# Minibinder design against a DUF4270 family protein from Aureispira sp.

The most distinctive residue of this site is a proline. It sits in the target strand that the binder lines up against, and it offers a rigid, nonpolar ring in a place where neighboring residues are polar or charged. The target is a DUF4270 family protein from Aureispira sp. EL160426, and the binder is a minibinder of 79 residues. Everything said here about structure and binding is read from computed models; no one has measured any of it.

Target sequence: MVFNGVIRIRKLSLSIFFSFIKVSIFNLQCTGYRTNLKYLFNLPIPFYMPNRLSILFFAVSCLIFSACQKGPTVDVPFRTYVTIPAGLNTGFSHHFVLSNIPGATFDNLLEARPSYVTLTTEYGEQNLDFIQQAYFYTIDGTNKKEMAYQTNLPVTNAGTVQLYPSILDMKDHITKDAFEMELKLIFRSIPVTETRIRIDFGVQGTLGG

Starting binder sequence: MSLANLLRSLLAALREKHGPNARVSARRRRRRDPETGKRPIDVSLTAGDDARPIKITFDEDDSLEAIYEVMLQIVRRAQ

Modelled complex:
Amino acid sequence: MVFNGVIRIRKLSLSIFFSFIKVSIFNLQCTGYRTNLKYLFNLPIPFYMPNRLSILFFAVSCLIFSACQKGPTVDVPFRTYVTIPAGLNTGFSHHFVLSNIPGATFDNLLEARPSYVTLTTEYGEQNLDFIQQAYFYTIDGTNKKEMAYQTNLPVTNAGTVQLYPSILDMKDHITKDAFEMELKLIFRSIPVTETRIRIDFGVQGTLGG
Amino acid sequence: MSLANLLRSLLAALREKHGPNARVSARRRRRRDPETGKRPIDVSLTAGDDARPIKITFDEDDSLEAIYEVMLQIVRRAQ
Repeated sequence: MVFNGVIRIRKLSLSIFFSFIKVSIFNLQCTGYRTNLKYLFNLPIPFYMPNRLSILFFAVSCLIFSACQKGPTVDVPFRTYVTIPAGLNTGFSHHFVLSNIPGATFDNLLEARPSYVTLTTEYGEQNLDFIQQAYFYTIDGTNKKEMAYQTNLPVTNAGTVQLYPSILDMKDHITKDAFEMELKLIFRSIPVTETRIRIDFGVQGTLGG
Repeated sequence: MSLANLLRSLLAALREKHGPNARVSARRRRRRDPETGKRPIDVSLTAGDDARPIKITFDEDDSLEAIYEVMLQIVRRAQ
């Protein structure tokens, strides 16, 4: 069994597990000698270590990583709207505030990340081809975090586009009683009619136990 | 608390807030999560026909009481 090849963990999952590991290390008591290793990820025993103490240190390390518990995940949808005036030359930026229920959704969050951001035309322009770039932010004073982006929206005659969600942890912004958002659009062409856009986005949180 | 009782209680709370067309569904995935080795349970709460669902994913070992409390608070959020 190859030591490094067997214990490889998917990189994207590690950020959630690292957060859980750091919190759980203080709550996990090493039970001295190993009792149950069901949380091990098939980690090999290092064959190059010369004694039992080295095996014990490796086994304790594996147990700490195995005690990383993936908590429940919750994906909560949000919906809001913006209205783009006709005739804007270069772009559009709109700030808005969404209310959150204090403590109801996010009290025990370990992290919160955007899961999706979708723009849909409701009336006005029949498609979103006039938009070249879109950026969606959360704002806390001078601190701005990018929830989602698209730097080159395709020309598809589509009434709905999806932005690329970021990997940023937004817990500190979205756990407030109210949080500020910004939609920034850069136009490819001038919208000739007043256009209402529905913004659908989700926030995926990982909960602690 | 059983999963059936959790779903029944969430459905009642969801319908009280959002009307009789609200729905709750759950499924236990066939494949085990490669990170946990356990079968995830997906619960989906839908307030109405054109609303996106609220989704929670947890494993078979998670406390259903804790999950119920979180989901109930989500159902009760303003609007």

The proline is the target's Pro77. In the starting model, the binder's Arg52 and Ile54 both lie against it. From there the binder's strand 3 runs along the target strand: the backbones of binder Lys55 and Thr57 hydrogen-bond with the backbones of target Asp75 and Thr73, while binder Ile56 rests on target Val74 and binder Phe58 on target Pro72. Helix 2 of the binder covers a second patch, with Val70 against target Leu207, Ile74 against target Thr105 and Arg77 against target Ile101. On a binder loop, Glu35 forms a salt bridge with target Lys70.

Below, each mutant is compared with the parent sequence, meaning the best design up to that point. A mutant that improves on the parent sequence replaces it.

1. The first mutant is A66P/I74L, two swaps on binder helix 2. It is predicted to stabilize the complex, and it becomes the parent sequence. Residue 66 has no lasting contact with the target either as alanine or as proline. Residue 74 changes partners: the isoleucine lies against target Thr105, whereas the leucine reaches target Val76 and Phe106. Trading a partly polar neighbor for nonpolar ones probably suits a greasy side chain, but the two swaps come together, so the gain can't be assigned to either.

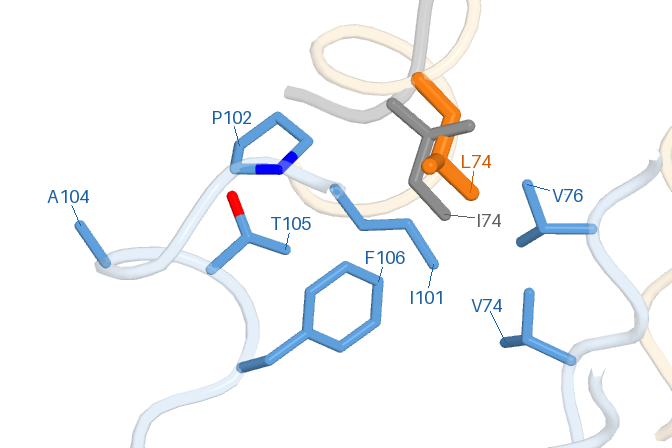
I74L on the binder, old side chain in gray and new one in orange, with target residues Val74, Val76, Thr105 and Phe106 among those in blue. Dashes in these pictures mark polar contacts in a single prediction; some don't hold up in repeat predictions, and the text doesn't count them.

2. L74R puts a long, positively charged side chain at the helix 2 position that has just become leucine. The calculation disfavors it strongly, and the parent sequence stays. Leucine rests on target Val76 and Phe106; with arginine, the model no longer settles on a reliable placement, so there are no new contacts to read. The likely reason is that a charge is costly to bury against nonpolar neighbors.

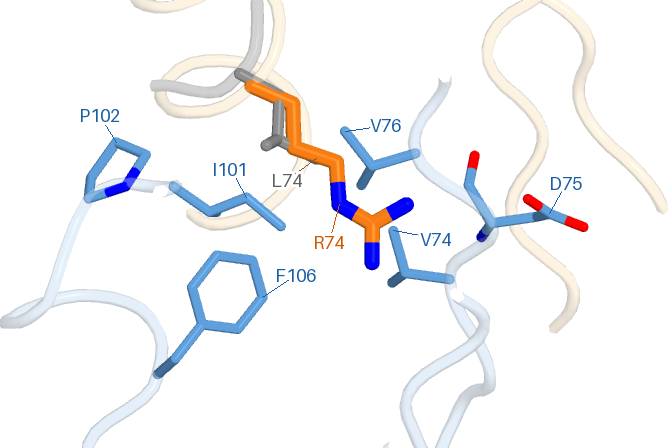
L74R laid onto the parent pose, with target residues Val76, Phe106 and others nearby.

3. I56K/R77K places lysine at the middle of strand 3 and also near the end of helix 2. This mutant is predicted to destabilize the complex badly, and it is dropped. In the parent sequence, binder Ile56 sits on target Pro72 and Val74, and binder Arg77 lies against target Pro102. Neither lysine has a dependable position in the model. Charge in place of a nonpolar side chain at 56 is a plausible cause, whereas R77K keeps the charge; still, the pair doesn't separate the two effects.

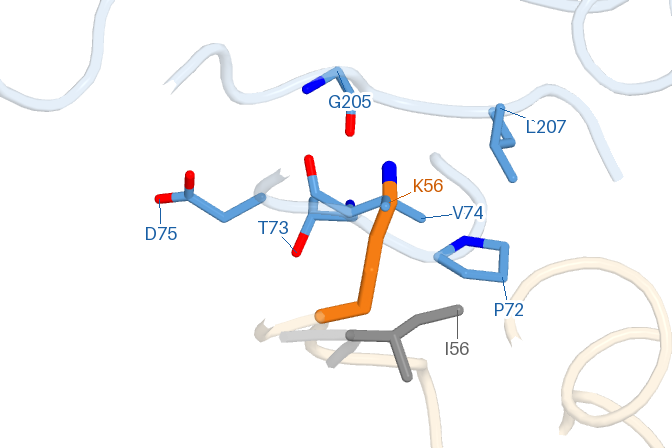
I56K laid onto the parent pose, with target residues Pro72, Val74 and their neighbors.

4. R52Q/L74R joins a loop swap, arginine to the shorter and uncharged glutamine, to the arginine already seen at 74. The result is again a large predicted loss, and the parent sequence is kept. Binder Arg52 lies against target Pro77 and Tyr116, and binder Leu74 against target Val76 and Phe106; neither replacement can be placed with confidence. Since L74R alone does comparable harm, this mutant says little about glutamine at 52.

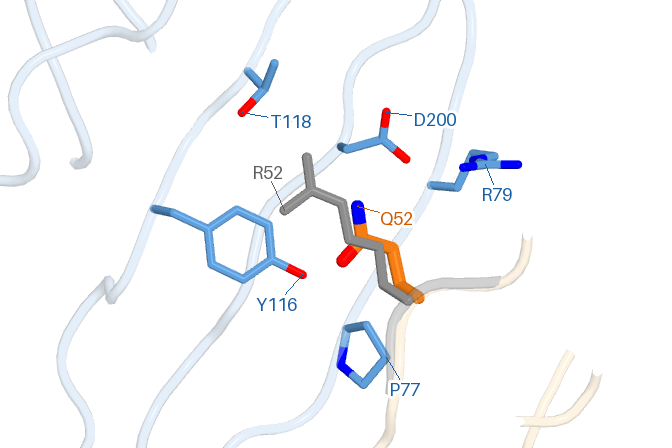
R52Q laid onto the parent pose, with target residues Pro77, Arg79 and Tyr116 among those drawn.

5. M71A/Q73E makes two swaps on helix 2, one shrinking a side chain and the other exchanging a neutral amide for an acid. The calculation favors the pair, which is carried forward into the parent sequence. The contacts of the swapped residues hardly explain it: residue 71 has no steady target contact before or after, and residue 73 only grazes target Thr105 in both forms. What does change is the pose. Binder Leu74 now also meets target Thr105, while binder Ile56 gives up target Pro72. Neither swap can be given the credit.

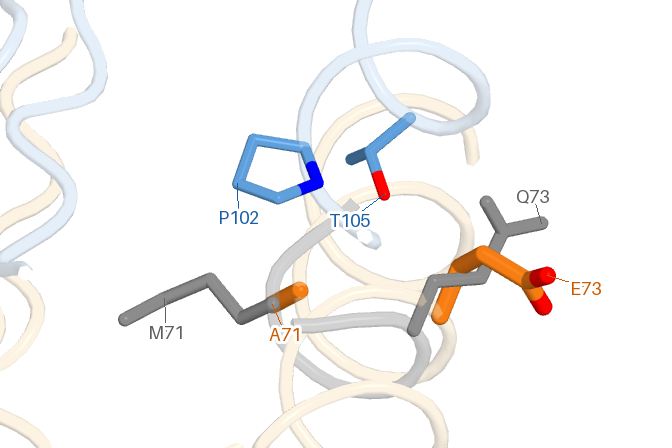
M71A and Q73E on binder helix 2, with target residues Pro102 and Thr105.

6. E35D/R52V shortens an acid on one binder loop and replaces arginine with valine on another. It is predicted to destabilize the complex severely, so it goes no further. Glu35 has a salt bridge with target Lys70, but the aspartate makes no steady contact. Arg52 covers target Pro77 and Tyr116, and the valine keeps only Pro77. The pose also moves, and binder Asp50 loses its salt bridge with target Arg79. Smaller side chains at both positions probably reach less of the target, though the mutant doesn't show which swap matters more.

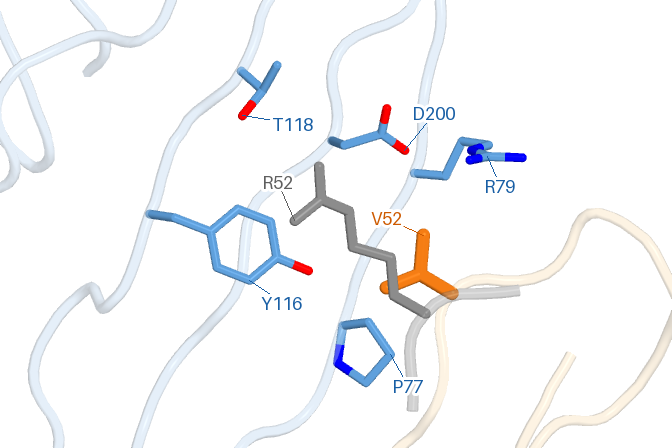
R52V on the binder loop, with target residues Pro77, Arg79 and Tyr116 among those drawn.

7. R52L/D59V tries a larger nonpolar residue at 52 and removes an acid at the end of strand 3. This too is strongly disfavored by the calculation, and the parent sequence is unchanged. The leucine still lies against target Pro77 and now meets target Arg79, but it gives up target Tyr116, which the arginine had reached. Residue 59 has no steady target contact in either form. The pose shifts as well. A nonpolar side chain next to a charged target arginine may be a poor match, but the loss of the acid at 59 could also contribute.

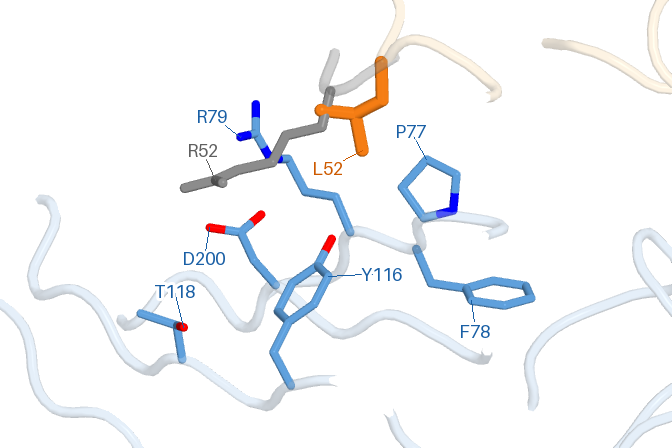
R52L on the binder loop, with target residues Pro77, Arg79 and Tyr116 among those drawn.

8. I54F/F58R changes both ends of the strand 3 contact surface, with a bulkier aromatic at 54 and a charge at 58. The mutant is predicted to lose a great deal of stability and is not kept. In the parent sequence, Ile54 lies on target Pro77 and Phe58 on target Pro72. Neither new side chain has a trustworthy position. Losing an aromatic ring beside a proline for a charged chain is a reasonable suspect, but the effect of phenylalanine at 54 remains untested on its own.

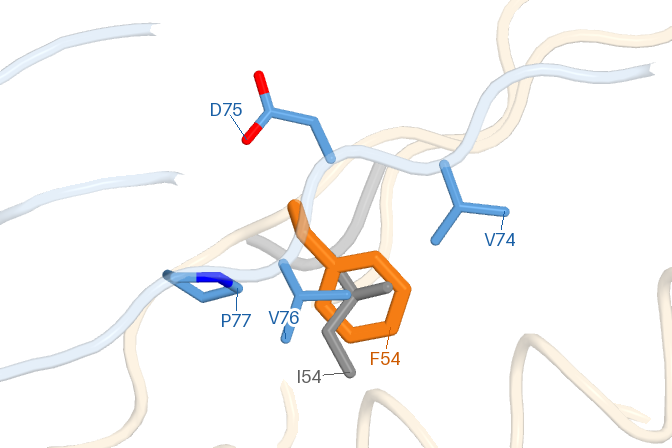
I54F laid onto the parent pose, with target residues Val74, Asp75, Val76 and Pro77.

9. E35D/I56V makes two conservative swaps, each trimming a side chain while keeping its character. The calculation disfavors the mutant, by a plain margin rather than a large one, and the parent sequence stands. The aspartate merely grazes target Lys70, where the glutamate forms a salt bridge. The valine still sits on target Val74, as the isoleucine does. With a shift in pose, binder Leu74 also leaves target Thr105. The shorter acid probably reaches the lysine less well, yet a smaller side chain at 56 could also be part of the cost.

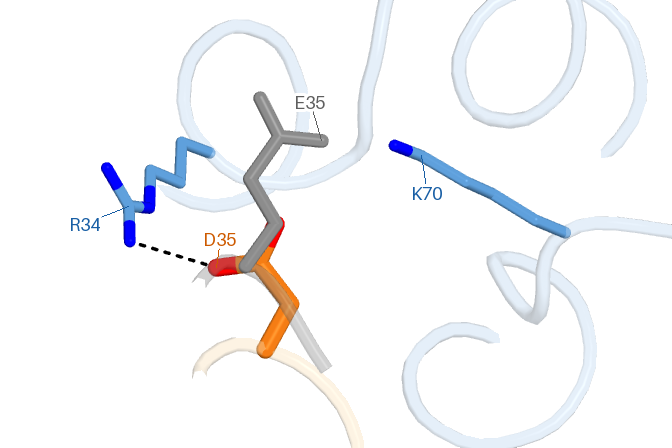
E35D on the binder loop, with target residues Arg34 and Lys70.

10. N21D/V70A introduces an acid on a loop and cuts a helix 2 valine down to alanine. It is predicted to destabilize the complex by a wide margin and is left behind. Asn21 has no lasting target contact, while Val70 lies against target Leu207. The model finds no dependable arrangement for either replacement. Alanine offers less nonpolar surface to the target leucine, which may account for the loss, though N21D is not ruled out.

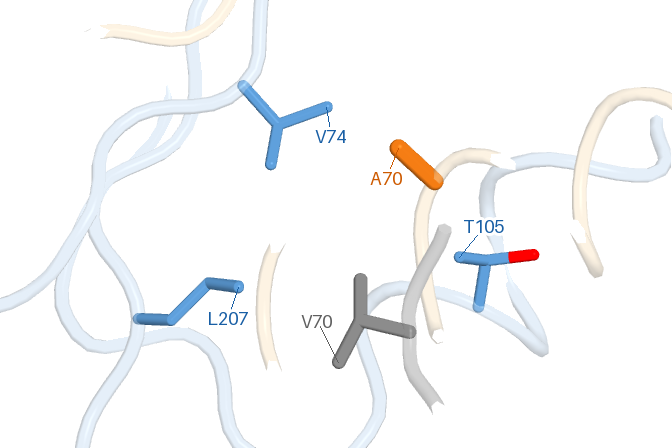
V70A laid onto the parent pose, with target residues Val74, Thr105 and Leu207.

11. R77F swaps a charged side chain for an aromatic one near the end of helix 2. The calculation sees practically no difference, so the parent sequence remains. The arginine only brushes target Ile101, Ala104 and Thr105, whereas the phenylalanine settles against target Pro102. Binder Leu74 picks up target Ile101, but binder Asp50 loses its salt bridge with target Arg79. The nonpolar gain and the lost ionic contact may roughly cancel.

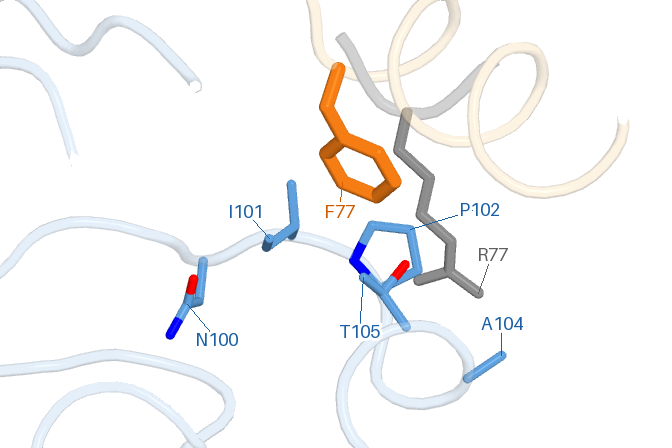
R77F on binder helix 2, with target residues Asn100, Ile101, Pro102, Ala104 and Thr105.

12. D33N/I54V neutralizes a loop acid and trims the strand residue that faces the target's Pro77. Predicted stability is about level with the parent sequence, which is retained. Asp33 has a salt bridge with target Lys70, and the asparagine makes no steady contact there. At 54, valine lies on target Pro77 just as isoleucine does. The pose shifts, and binder Leu74 exchanges target Val76 and Thr105 for Phe106. Valine is similar enough in shape and polarity to isoleucine that the preserved Pro77 contact is unsurprising.

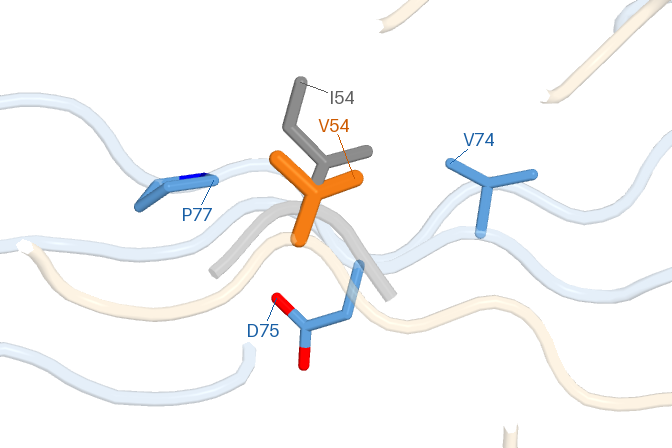
I54V on binder strand 3, with target residues Val74, Asp75 and Pro77.

13. D62Y replaces an acid with a large aromatic side chain on the loop just before helix 2. The mutant is predicted to stabilize the complex, and it becomes the new parent sequence. The aspartate only skims target Gln69 and Pro72; the tyrosine lies firmly against both. Binder Leu74 also moves from target Thr105 to Phe106 as the pose adjusts. This is a single swap, so the improvement belongs to it, and an aromatic ring against a proline is a likely reason.

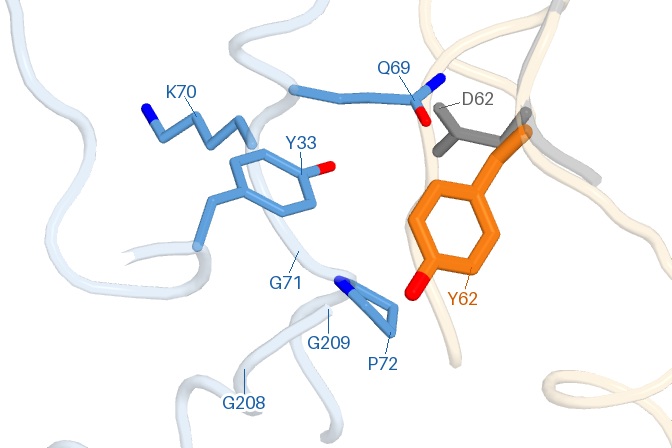
D62Y on the binder loop, with target residues Gln69, Lys70, Gly71 and Pro72 among those drawn.

14. I56H puts a polar, aromatic ring in the middle of strand 3. It is heavily disfavored by the calculation, and the parent sequence stays in place. Isoleucine rests on target Val74, while the histidine can't be placed with any certainty. Here the swap is alone, so position 56 itself is responsible. The simplest inference is that a polar ring is a poor substitute for a nonpolar side chain against valine.

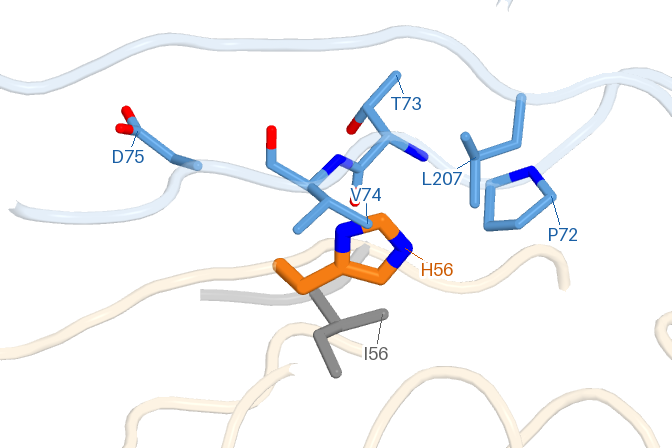
I56H laid onto the parent pose, with target residues Pro72, Thr73, Val74, Asp75 and Leu207.

15. I67N exchanges a nonpolar side chain for a polar amide near the start of helix 2. A large predicted destabilization follows, and the swap is not carried forward. Ile67 lies against target Pro72, and the model gives no reliable location for the asparagine. As at 56, a polar group probably pairs badly with a nonpolar neighbor, and no second swap clouds the reading.

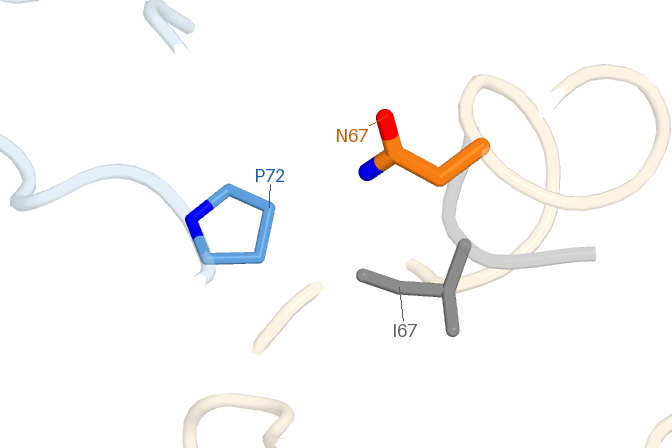
I67N laid onto the parent pose, with target residue Pro72.

16. R29E/V70L reverses a charge on a loop and lengthens the helix 2 valine to leucine. The two designs come out about equal in the calculation, and the parent sequence is retained. Residue 29 has no steady target contact in either form. Valine at 70 touches target Phe106 and Leu207; leucine keeps both and adds target Pro72 and Val74. Binder Leu74 also reaches Val74. The contacts don't explain why this broader nonpolar coverage brings no predicted gain.

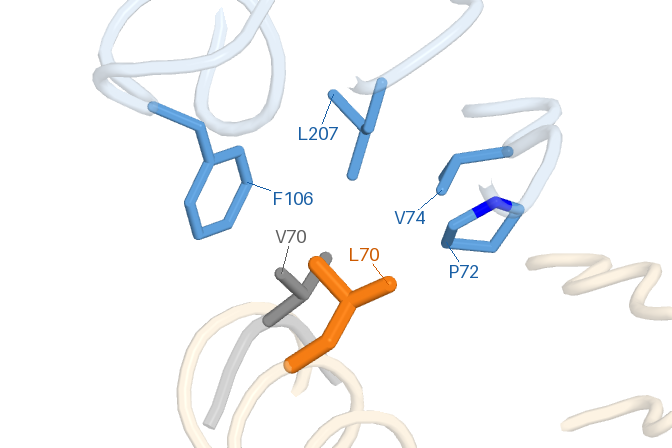
V70L on binder helix 2, with target residues Pro72, Val74, Phe106 and Leu207.

17. K55Y/T57Y places bulky aromatic residues at both strand 3 positions whose backbones pair with the target. The complex is predicted to be far less stable, and the mutant is set aside. In the parent sequence, the backbone of binder Lys55 hydrogen-bonds with that of target Asp75, and binder Thr57 does the same with target Thr73. With the tyrosines, the model offers no placement that can be trusted. Those bonds don't come from the side chains, so added bulk disturbing the strand is a possible cause, but the pair can't show which position is at fault.

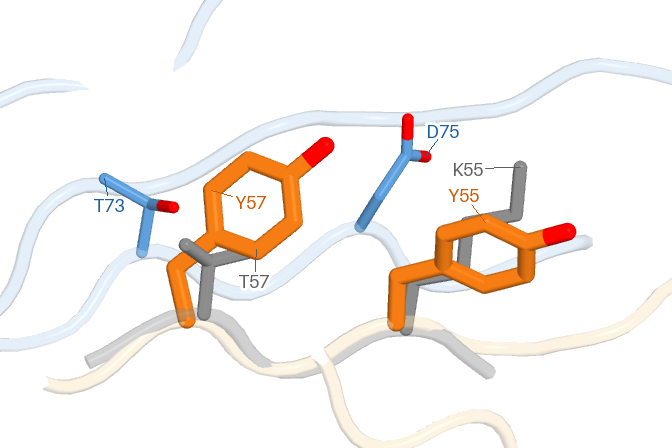
K55Y and T57Y laid onto the parent pose, with target residues Thr73 and Asp75.

18. I56S shrinks the central strand 3 residue to a small, polar one. The calculation disfavors this strongly, and the parent sequence is kept. Isoleucine's contact with target Val74 has no dependable counterpart in the serine model. Serine brings both less bulk and more polarity, and either could plausibly weaken the fit against valine.

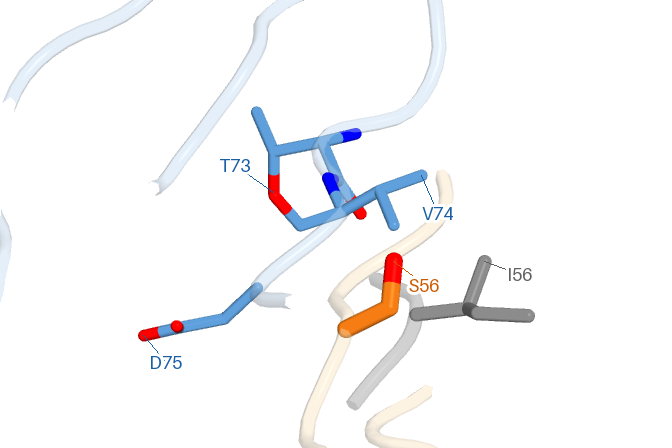
I56S laid onto the parent pose, with target residues Thr73, Val74 and Asp75.

The best design is therefore the one that carries A66P/I74L, M71A/Q73E and D62Y together. Relative to the starting sequence, it is predicted to stabilize the complex by a large margin.

Best binder sequence: MSLANLLRSLLAALREKHGPNARVSARRRRRRDPETGKRPIDVSLTAGDDARPIKITFDEDYSLEPIYEVALELVRRAQ

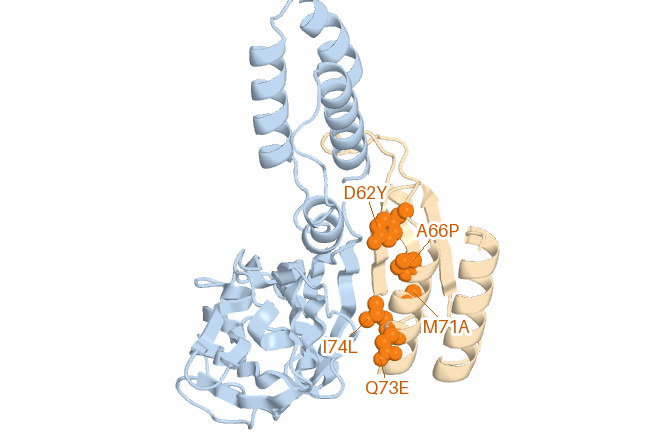
The whole complex, with the target in pale blue, the binder in pale orange and the side chains that differ from the starting design as orange spheres.

**What this target wants from a binder**

The predictions favor a binder strand whose backbone pairs with target Thr73 and Asp75 and whose nonpolar side chains cover the residues between and beside them. Position 56 is the clearest case. Isoleucine sits on target Val74, and histidine or serine there is strongly disfavored even as a lone swap. Lysine fails too, though alongside another swap, and valine appears only in a mutant that also shortens Glu35, so its own cost is unknown. At 54, isoleucine serves well against Pro77, and valine keeps that contact without an overall predicted loss. Phe58 covers Pro72 in the best design, but its only replacement, arginine, was tried together with I54F. Lys55 and Thr57 are best left alone on present evidence, since large aromatics at both are badly disfavored.

Helix 2 calls for nonpolar side chains where it meets the target. Ile67 belongs against Pro72, and asparagine is a poor replacement. Leu74 should stay nonpolar near Phe106; arginine there is strongly disfavored. Val70 suits Phe106 and Leu207. Leucine is tolerated in company with R29E, while alanine accompanies a large loss that N21D might share. Position 77 is more forgiving, as arginine and phenylalanine score alike in the prediction.

On the loops, tyrosine at 62 is the best-supported choice, covering Gln69 and Pro72 where an acid barely reached them. Arg52 lies along Pro77 and Tyr116, and every mutant that replaces it fares much worse, but each carries another swap, so keeping it is prudent rather than proven. Glu35 is similar: both mutants that shorten it are disfavored, never in isolation. Contact with Lys70 is not clearly essential, because D33N loses a salt bridge there in a mutant that holds level, and the best design shows no steady contact with that lysine.

What to avoid, then, is charge or polarity at 56, 67 and 74, and bulky aromatics at 55 and 57 together. All of this describes what the models prefer; whether any of these designs binds is still unknown.